Scientist: The target is a thermonuclease family protein from Sphingomonadaceae.

Target sequence: MSSCHAIDGDTLRCGEERIRLVGIDAPELPGHCRPGRMCAPGDPYAATSGLSDMVRSTMPIQRYGVDKYGRTIAALEGTQGDLSCAQLRDGNAIYKPQWDDRLHVARTCPGAMKV

Starting minibinder: MTRDEVVKMHLNVALNLTPEQFKEYIRNYKRKQGPAETAEKRNGIIEAYSLRYGTETLEEFKKIL

Backbone model:
């Protein structure tokens, strides 16, 4: 997968394809976390910058499907290994088992499954 | 239910529990299920435990299955 850039802490655009990183939820931009929602804690700008810093010019990809918004649910391999795992380790996302297709995150980095 | 679905169901519970709390949850789950446990369900519980808590205490946990 080539020509990727981070849109936010769990989403990239790679050419015309939007990639949603499997199994994680990153912090929302200011004002986007509605009262009563269980939004991911942390700094959305730090999460986005952290993801951006790990993007490689060409990244191995495993695709799991497409969501109702037309985003590809996938795993990508960046400069620090699996991008979902790296975001969890850096505190830039929380683990969402409901979104972990084929238990990719759980089987790749079980020690990083922080909710 | 597939193996992955069984694992996800129990892992979702385990993420907010200690190993001892998860053991109690499994005891209650098994009581509600009735007499027969399939290999898919048993192996899914085992994998969920192993992913969440590691394998050091796994053999002791398996005694309640």
């Amino acid at each position: 997968m080539s020509s990727c850039h981070a849109i936010d802490g769990d989403t990239l655009r790679c050419g015309e394809e939007r990639i949603r990183l499997v199994g994680i939820d990153a912090p929302e931009l200011p004002g986007h976390c509605r009262p009563g929602r269980m939004c991911a804690p942390g700094d959305p700008y730090a999460a986005t910058s952290g993801l951006s810093d790990m993007v490689r010019s060409t990244m191995p990809i495993q695709r799991y499907g497409v969501d109702k918004y037309g985003r590809t649910i996938a795993a990508l391999e960046g400069t620090q290994g699996d991008l979902s795992c790296a975001q969890l380790r850096d505190g830039n996302a929380i683990y969402k088992p409901q979104w972990d297709d084929r238990l990719h995150v759980a089987r790749t980095c079980p020690g990083a499954m922080k909710v | 239910m597939t193996r992955d679905e069984v694992v996800k169901m129990h892992l979702n519970v385990a993420l907010n529990l200690t190993p001892e709390q998860f053991k109690e949850y499994i005891r209650n789950y098994k009581r509600k299920q009735g007499p027969a446990e399939t290999a898919e369900k048993r192996n899914g519980i085992i994998e969920a435990y192993s992913l969440r808590y590691g394998t050091e205490t796994l053999e002791e946990f398996k005694k309640i299955l």

Colleague: Every structure and outcome here is computed, and none comes from a binding measurement.

Scientist: The first mutant combines N12H, E47F and L51F. The binder's Asn12 rests against target Pro97, Glu47 forms a salt bridge with target Arg107, and Leu51 lies against target Ala106 and Arg107. What happens?

Colleague: Predicted binding is far weaker, with no reliable placement on the target. Phenylalanine cannot replace the charge pairing with Arg107, and the added rings may crowd that target helix. The starting design remains our reference.

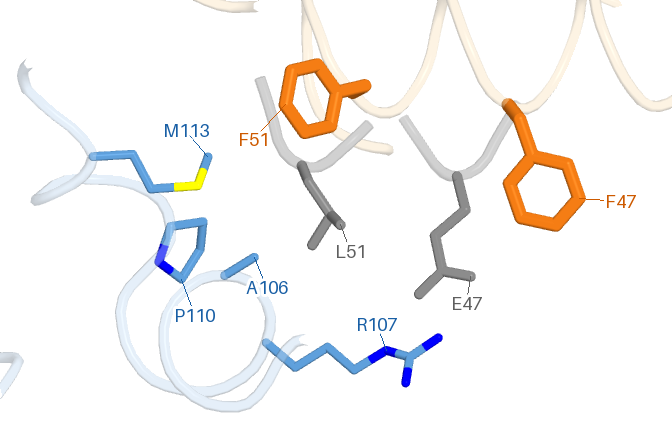
Binder changes L51F and E47F overlaid on the reference pose near target Ala106 and Arg107, with old side chains gray, new ones orange and target residues blue. These views use one predicted model apiece and draw its polar contacts as dashes; the description keeps to bonds found in a majority of the models.

Scientist: What about D4E with N12Q? The binder's Asp4 touches target Leu103 and pairs with Arg107, while Asn12 meets target Pro97.

Colleague: This mutant outperforms in silico and becomes the reference. Glu4 gives up both old contacts and hydrogen-bonds to the target's Arg102 backbone, despite the like charge of target Asp101 nearby. Gln12 keeps Pro97 and adds a hydrogen bond to target Gln98. The binder's Lys8 shifts from target Asp100 and Leu103 to Pro97. Each new side chain is one carbon longer, so extra reach may explain the gain.

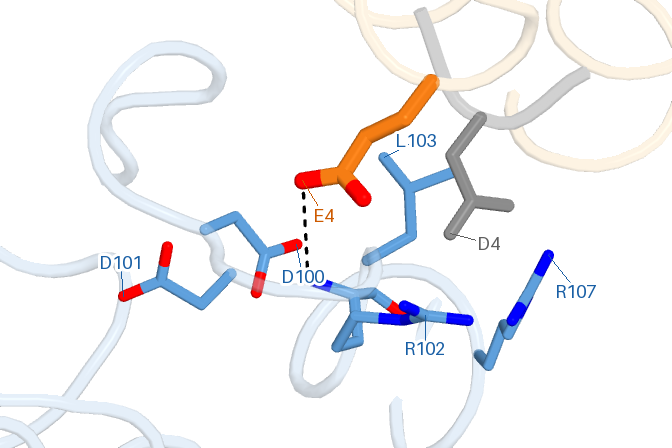
Binder change D4E beside target Asp101, Arg102, Leu103 and Arg107.

Scientist: Next come E4D, K32E and N43D. Binder Glu4 holds the target's Arg102 backbone, and the other two have no lasting target contact.

Colleague: It ranks far worse. Asp4 regains target Leu103 and the Arg107 salt bridge, and binder Lys8 again bonds to the target's Asp100 backbone, but the hydrogen bonds to Arg102 and Gln98 disappear. Those may be worth more, although the two remote changes, which still touch no target residue, could also matter.

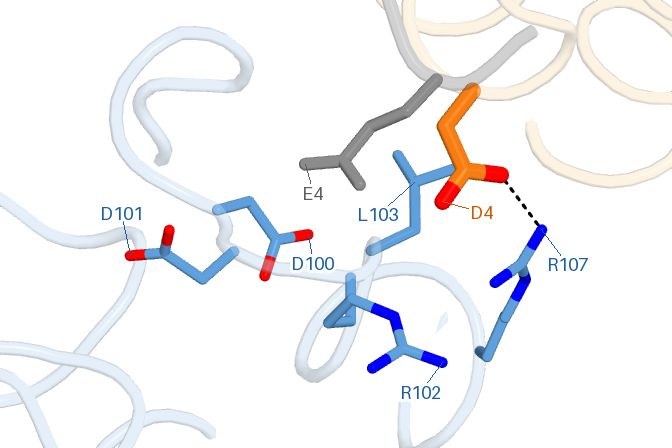
Binder change E4D near target Arg102, Leu103 and Arg107.

Scientist: And L11R with L15K? Both binder leucines sit against target Tyr95 and Met113, and Leu15 also meets Pro97.

Colleague: The pair is expected to hurt badly, and the binder finds no dependable pose. Burying positive charges against this hydrophobic patch would probably cost water interactions that the patch cannot replace.

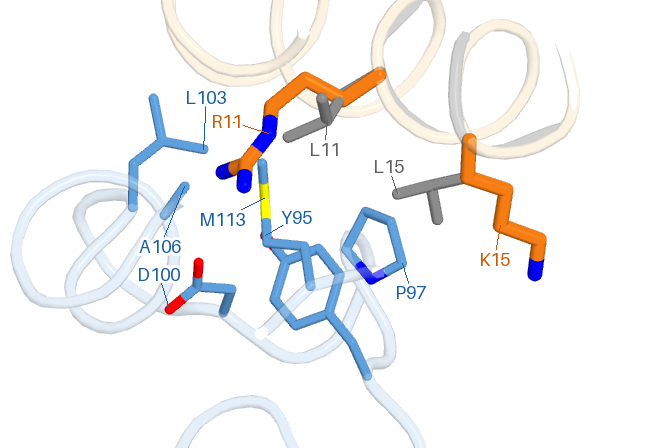
Binder changes L11R and L15K overlaid on the reference pose near target Tyr95, Pro97 and Met113.

Scientist: How do A14S, R52M and Y53F fare? Binder Arg52 only grazes target Met113 and Lys114, while Ala14 and Tyr53 make no regular contact.

Colleague: Predicted binding is stronger, so all three join the reference. Met52 settles against Met113 and Lys114, and Phe53 brushes Lys114. Binder Ser14 and Leu17 both make backbone hydrogen bonds to Lys114. On the binder's first helix, Lys8 regains target Leu103, Leu11 trades target Tyr95 for Pro97, and Gln12 loses its bond to Gln98. Replacing a positive charge beside Lys114 with a flexible, nonpolar chain plausibly allows a closer fit, though no change is tested alone.

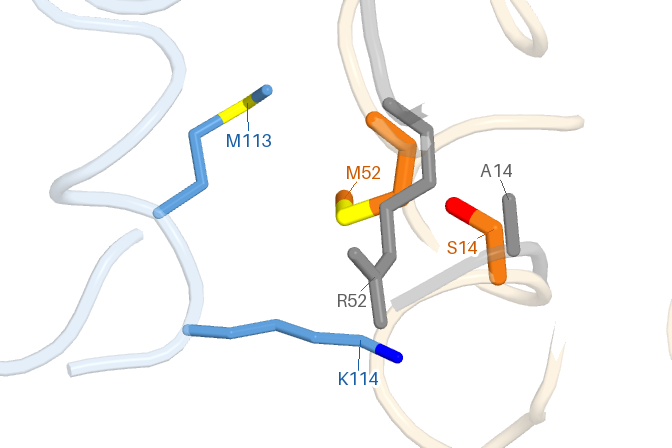
Binder changes R52M and A14S beside target Met113 and Lys114.

Scientist: Now take K8Y, Q12I and L15Q. All three binder residues touch target Pro97. Lys8 also meets Gln98 and Leu103, and Leu15 meets Tyr95 and Met113.

Colleague: The mutant underperforms heavily in silico, and its position on the target is uncertain. Glutamine puts a polar group on the hydrophobic patch, while tyrosine and isoleucine may fit around Pro97 less easily than the flexible chains they replace.

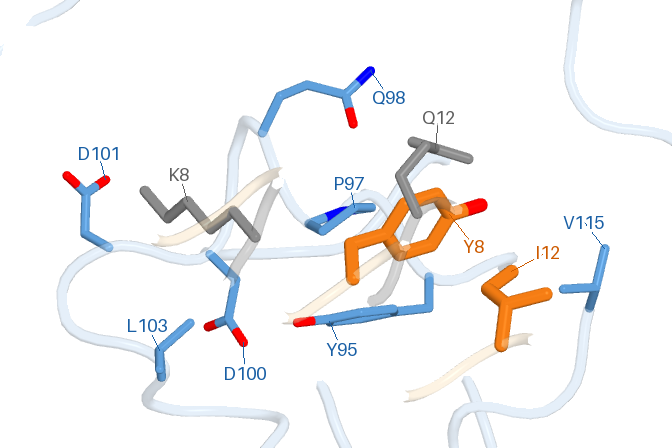
Binder changes K8Y and Q12I near target Pro97, Gln98 and Leu103.

Scientist: Suppose the binder gets E4F, L11Y and L51E. Glu4 bonds to the target's Arg102 backbone, Leu11 covers target Pro97 and Met113, and Leu51 covers target Ala106 and Arg107.

Colleague: That is predicted to be very harmful, with no credible complex. Phenylalanine cannot make Glu4's hydrogen bond, and tyrosine may be too large for Leu11's space. Glutamate might seem to suit Arg107, but it removes nonpolar cover from Ala106.

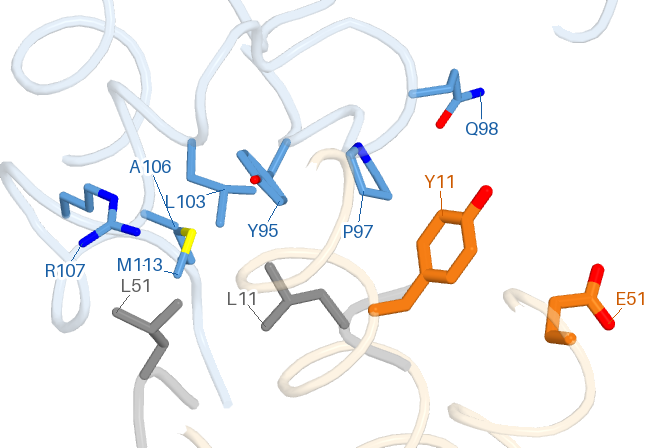
Binder changes L11Y and L51E near target Pro97, Ala106, Arg107 and Met113.

Scientist: What of K8V, E47W and M52K? Binder Lys8 spans target Pro97, Gln98 and Leu103, Glu47 pairs with target Arg107, and Met52 leans on target Met113 and Lys114.

Colleague: Much weaker binding is predicted, and the pose is unresolved. Valine has little reach, tryptophan cannot form the salt bridge, and lysine returns a positive charge to the neighborhood of Lys114. Any of these could contribute.

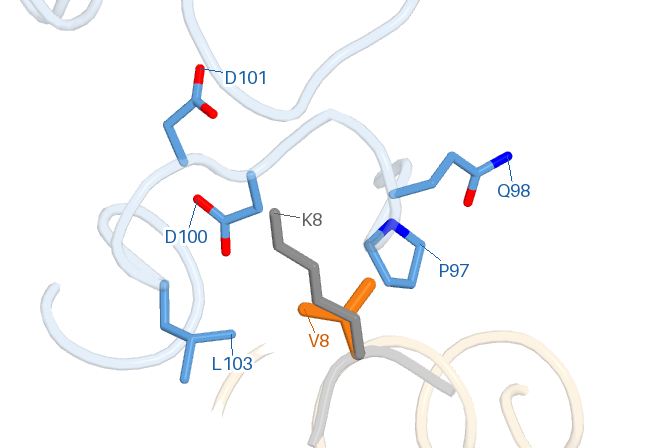
Binder change K8V overlaid on the reference pose near target Pro97, Gln98 and Leu103.

Scientist: Then E4W, K8E and S14E? Binder Glu4 and Lys8 contact the target stretch from Pro97 to Leu103, and the backbone of Ser14 bonds to target Lys114.

Colleague: This ranks far below the reference, without a trustworthy pose. Tryptophan removes the acidic group that bonds to target Arg102, and Glu8 may be repelled by target Asp100 and Asp101.

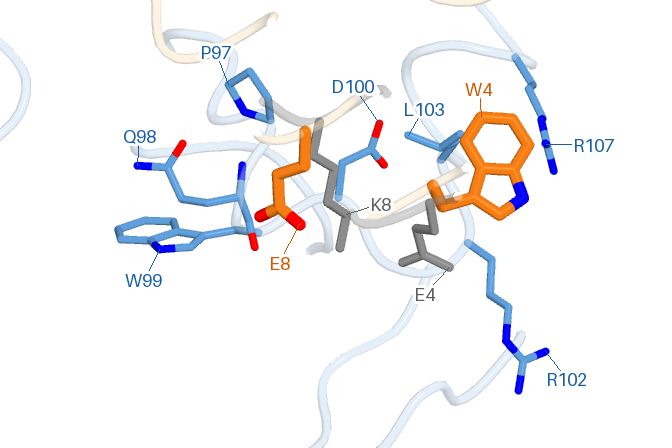
Binder changes K8E and E4W overlaid on the reference pose near target Pro97, Asp100, Arg102 and Leu103.

Scientist: Another mutant has E4D, S14E and L15W. In the reference, binder Glu4 bonds to target Arg102, Ser14 bonds to target Lys114, and Leu15 sits on target Tyr95, Pro97 and Met113.

Colleague: These are expected to hurt greatly, and no clear binding arrangement emerges. Aspartate may fall short of Arg102. Tryptophan is hydrophobic but may overfill the space that leucine occupies.

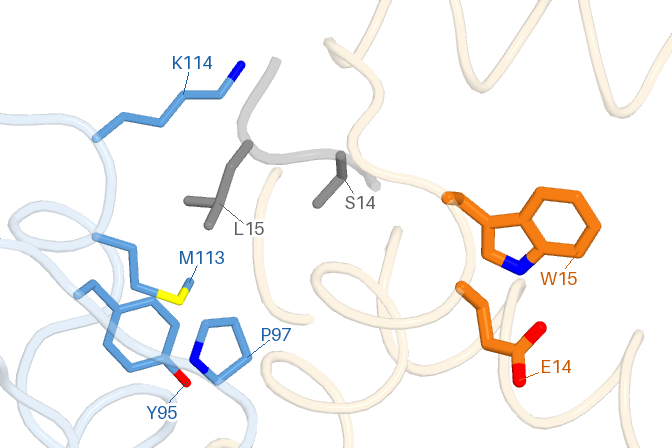
Binder changes L15W and S14E overlaid on the reference pose near target Tyr95, Pro97, Met113 and Lys114.

Scientist: Consider Q12E, S14A and F53Y. Binder Gln12 touches target Pro97, Ser14 bonds through its backbone to target Lys114, and Phe53 skims that lysine.

Colleague: In silico it underperforms by a wide margin and cannot be placed reliably. Ala14 and Tyr53 both occur in earlier designs that do dock, which casts suspicion on the new charge beside Pro97. Still, the reversions may undo part of the earlier gain.

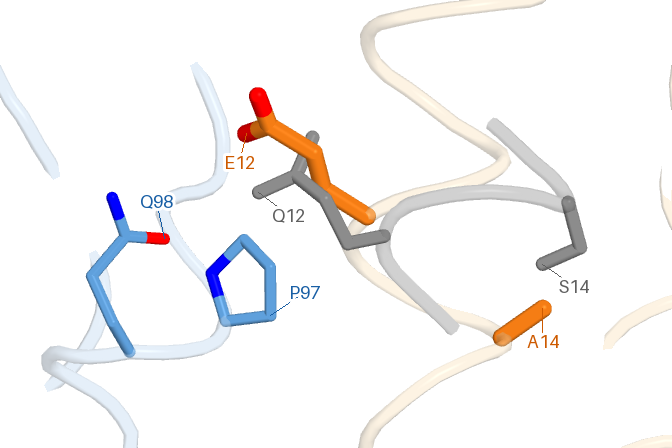
Binder changes Q12E and S14A, with target Pro97 and Gln98.

Scientist: How about M9E and P19K? Neither binder residue has a persistent contact with the target.

Colleague: The pair is predicted to be harmless, ranking about level with the reference, which stays. Neither new side chain engages the target, which probably explains the lack of effect.

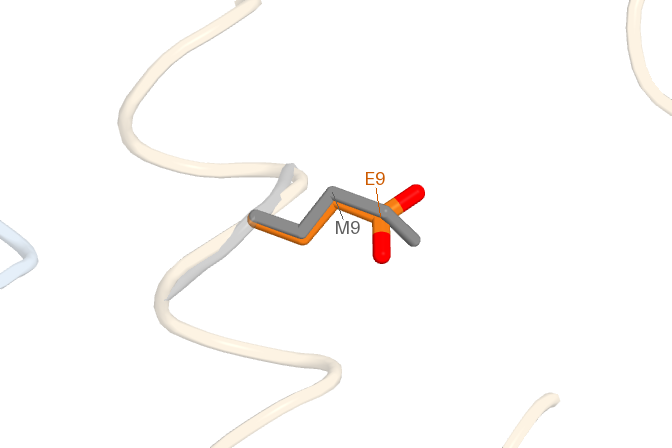
Binder change M9E, with no target residue close enough to draw.

Scientist: And M9E with A36E? Binder Ala36, like Met9, lacks a regular partner on the target.

Colleague: Predicted binding is essentially unchanged, and the changes are not kept. Glu9 just brushes target Gln98, apparently too lightly to matter, and Glu36 stays out of contact.

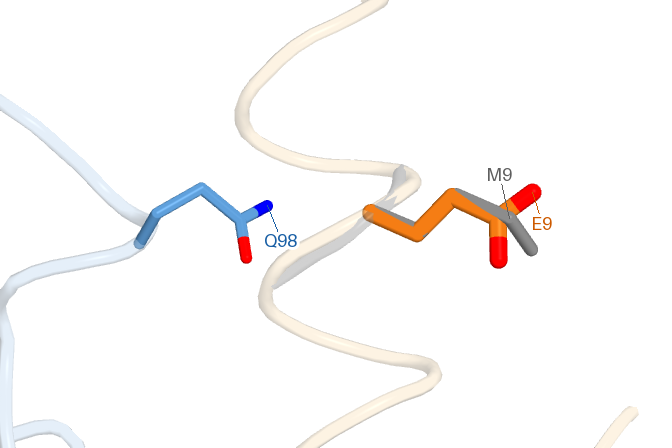
Binder change M9E near target Gln98.

Scientist: What follows from S14Y, L15Q and L51H? Binder Ser14 bonds to target Lys114, Leu15 covers target Tyr95, Pro97 and Met113, and Leu51 meets target Ala106 and Arg107.

Colleague: The ranking is far worse and the pose doubtful. Both leucines give way to more polar residues, which likely weakens the hydrophobic contact from both binder helices. Tyrosine may also crowd the approach to Lys114.

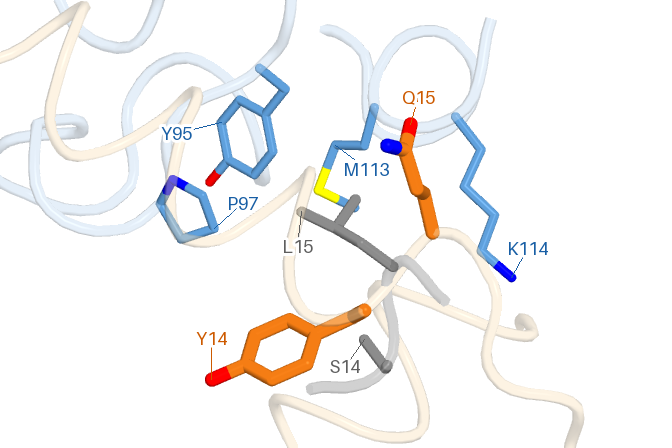
Binder changes S14Y and L15Q overlaid on the reference pose near target Tyr95, Pro97, Met113 and Lys114.

Scientist: Take E4V with K8M. Binder Glu4 bonds to the target's Arg102 backbone, and Lys8 lies along target Pro97, Gln98 and Leu103.

Colleague: Predicted binding is much weaker, with no settled pose. Methionine keeps most of lysine's length but loses its charge near the target's aspartates, and valine offers no side-chain hydrogen bond. This edge of the site may need polar groups.

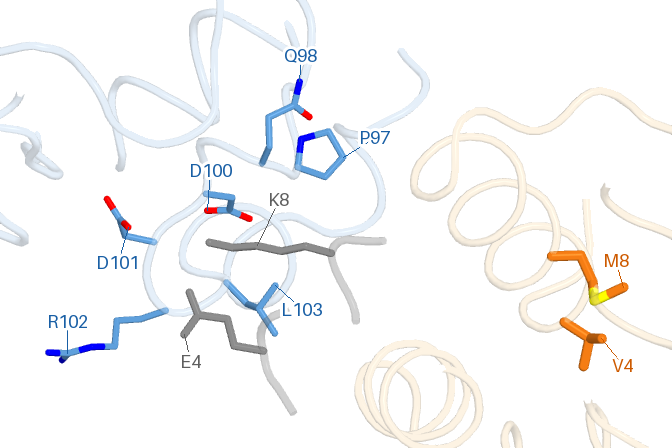
Binder changes K8M and E4V overlaid on the reference pose near target Pro97, Asp100, Asp101 and Arg102.

Scientist: What about M9E, E40K and N43D? None of these binder residues is in sustained contact with the target.

Colleague: Together they are predicted to be helpful, and the mutant becomes the reference. The new residues make no lasting contact either, so the interface does not explain the gain. M9E appears in two neutral mutants, which points tentatively to the other changes, perhaps acting on the binder's own third helix.

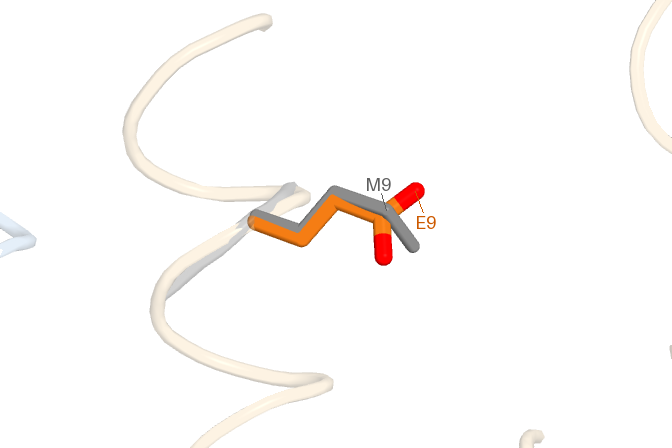
Binder change M9E, with no target residue within drawing range.

Scientist: Next are Q12F and S14D. Binder Gln12 rests on target Pro97, and Ser14 makes its backbone bond to target Lys114.

Colleague: They are expected to hurt severely, leaving no believable pose. Phenylalanine may be too bulky beside Pro97. Aspartate could attract a lysine, but the existing bond uses the binder's backbone, and a charged side chain may disturb that close approach.

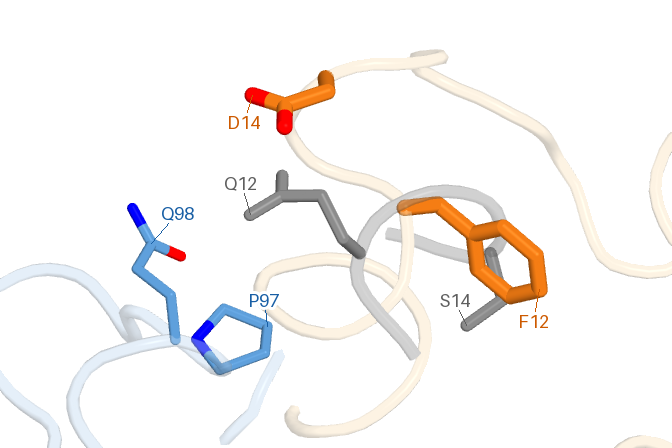
Binder changes Q12F and S14D, with target Pro97 and Gln98.

Scientist: And S14I, L15R and L51V? Binder Ser14 bonds to target Lys114, Leu15 touches target Pro97 and Met113, and Leu51 touches target Ala106 and Arg107.

Colleague: This one ranks far worse, and where it sits is unclear. Arginine brings charge onto the hydrophobic patch, and valine may be too short to reach Ala106. Isoleucine and valine also branch near the backbone, which suits helices less well.

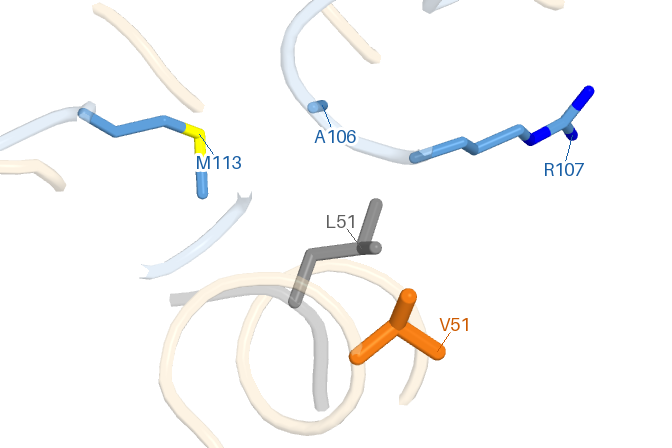
Binder change L51V overlaid on the reference pose near target Ala106, Arg107 and Met113.

Scientist: Which design comes out best overall?

Colleague: The one carrying D4E, M9E, N12Q, A14S, E40K, N43D, R52M and Y53F. It ranks far better than the start, and its interface is predicted with confidence.

Final minibinder: MTREEVVKEHLQVSLNLTPEQFKEYIRNYKRKQGPAETAKKRDGIIEAYSLMFGTETLEEFKKIL

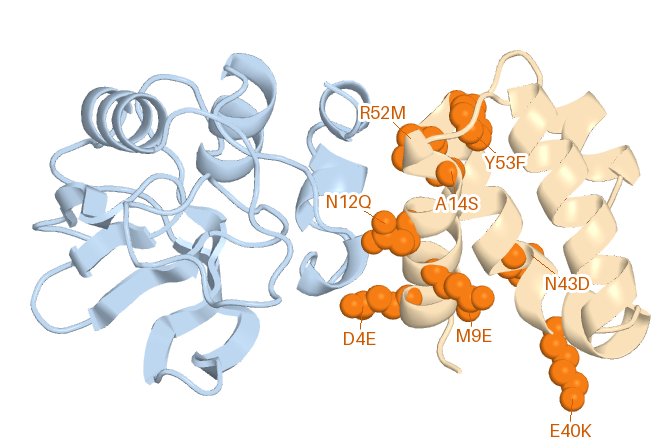
The final complex, with the target pale blue, the binder pale orange and side chains that differ from the start as orange spheres.

Scientist: So what does this target want from a binder?

Colleague: The predictions favor a hydrophobic center of moderately sized side chains. Binder Leu11 and Leu15 cover target Pro97 and Met113, Val7 meets target Leu103, Leu51 lies on target Ala106 and Arg107, and Met52 lies on target Met113 and Lys114.

Around that center, they favor polar residues with reach: binder Glu4 for the target's Arg102 backbone, Lys8 and Gln12 beside target Pro97, and Glu47 for the salt bridge with target Arg107. A small serine at binder position 14 accompanies the backbone bonds from positions 14 and 17 to target Lys114.

They disfavor polar, charged or aromatic replacements for the interface leucines, large or acidic residues at binder positions 12 and 14, and the loss of charge at positions 4, 8 and 47. Because every mutant combines changes, these preferences are firmer as a pattern than for any single residue.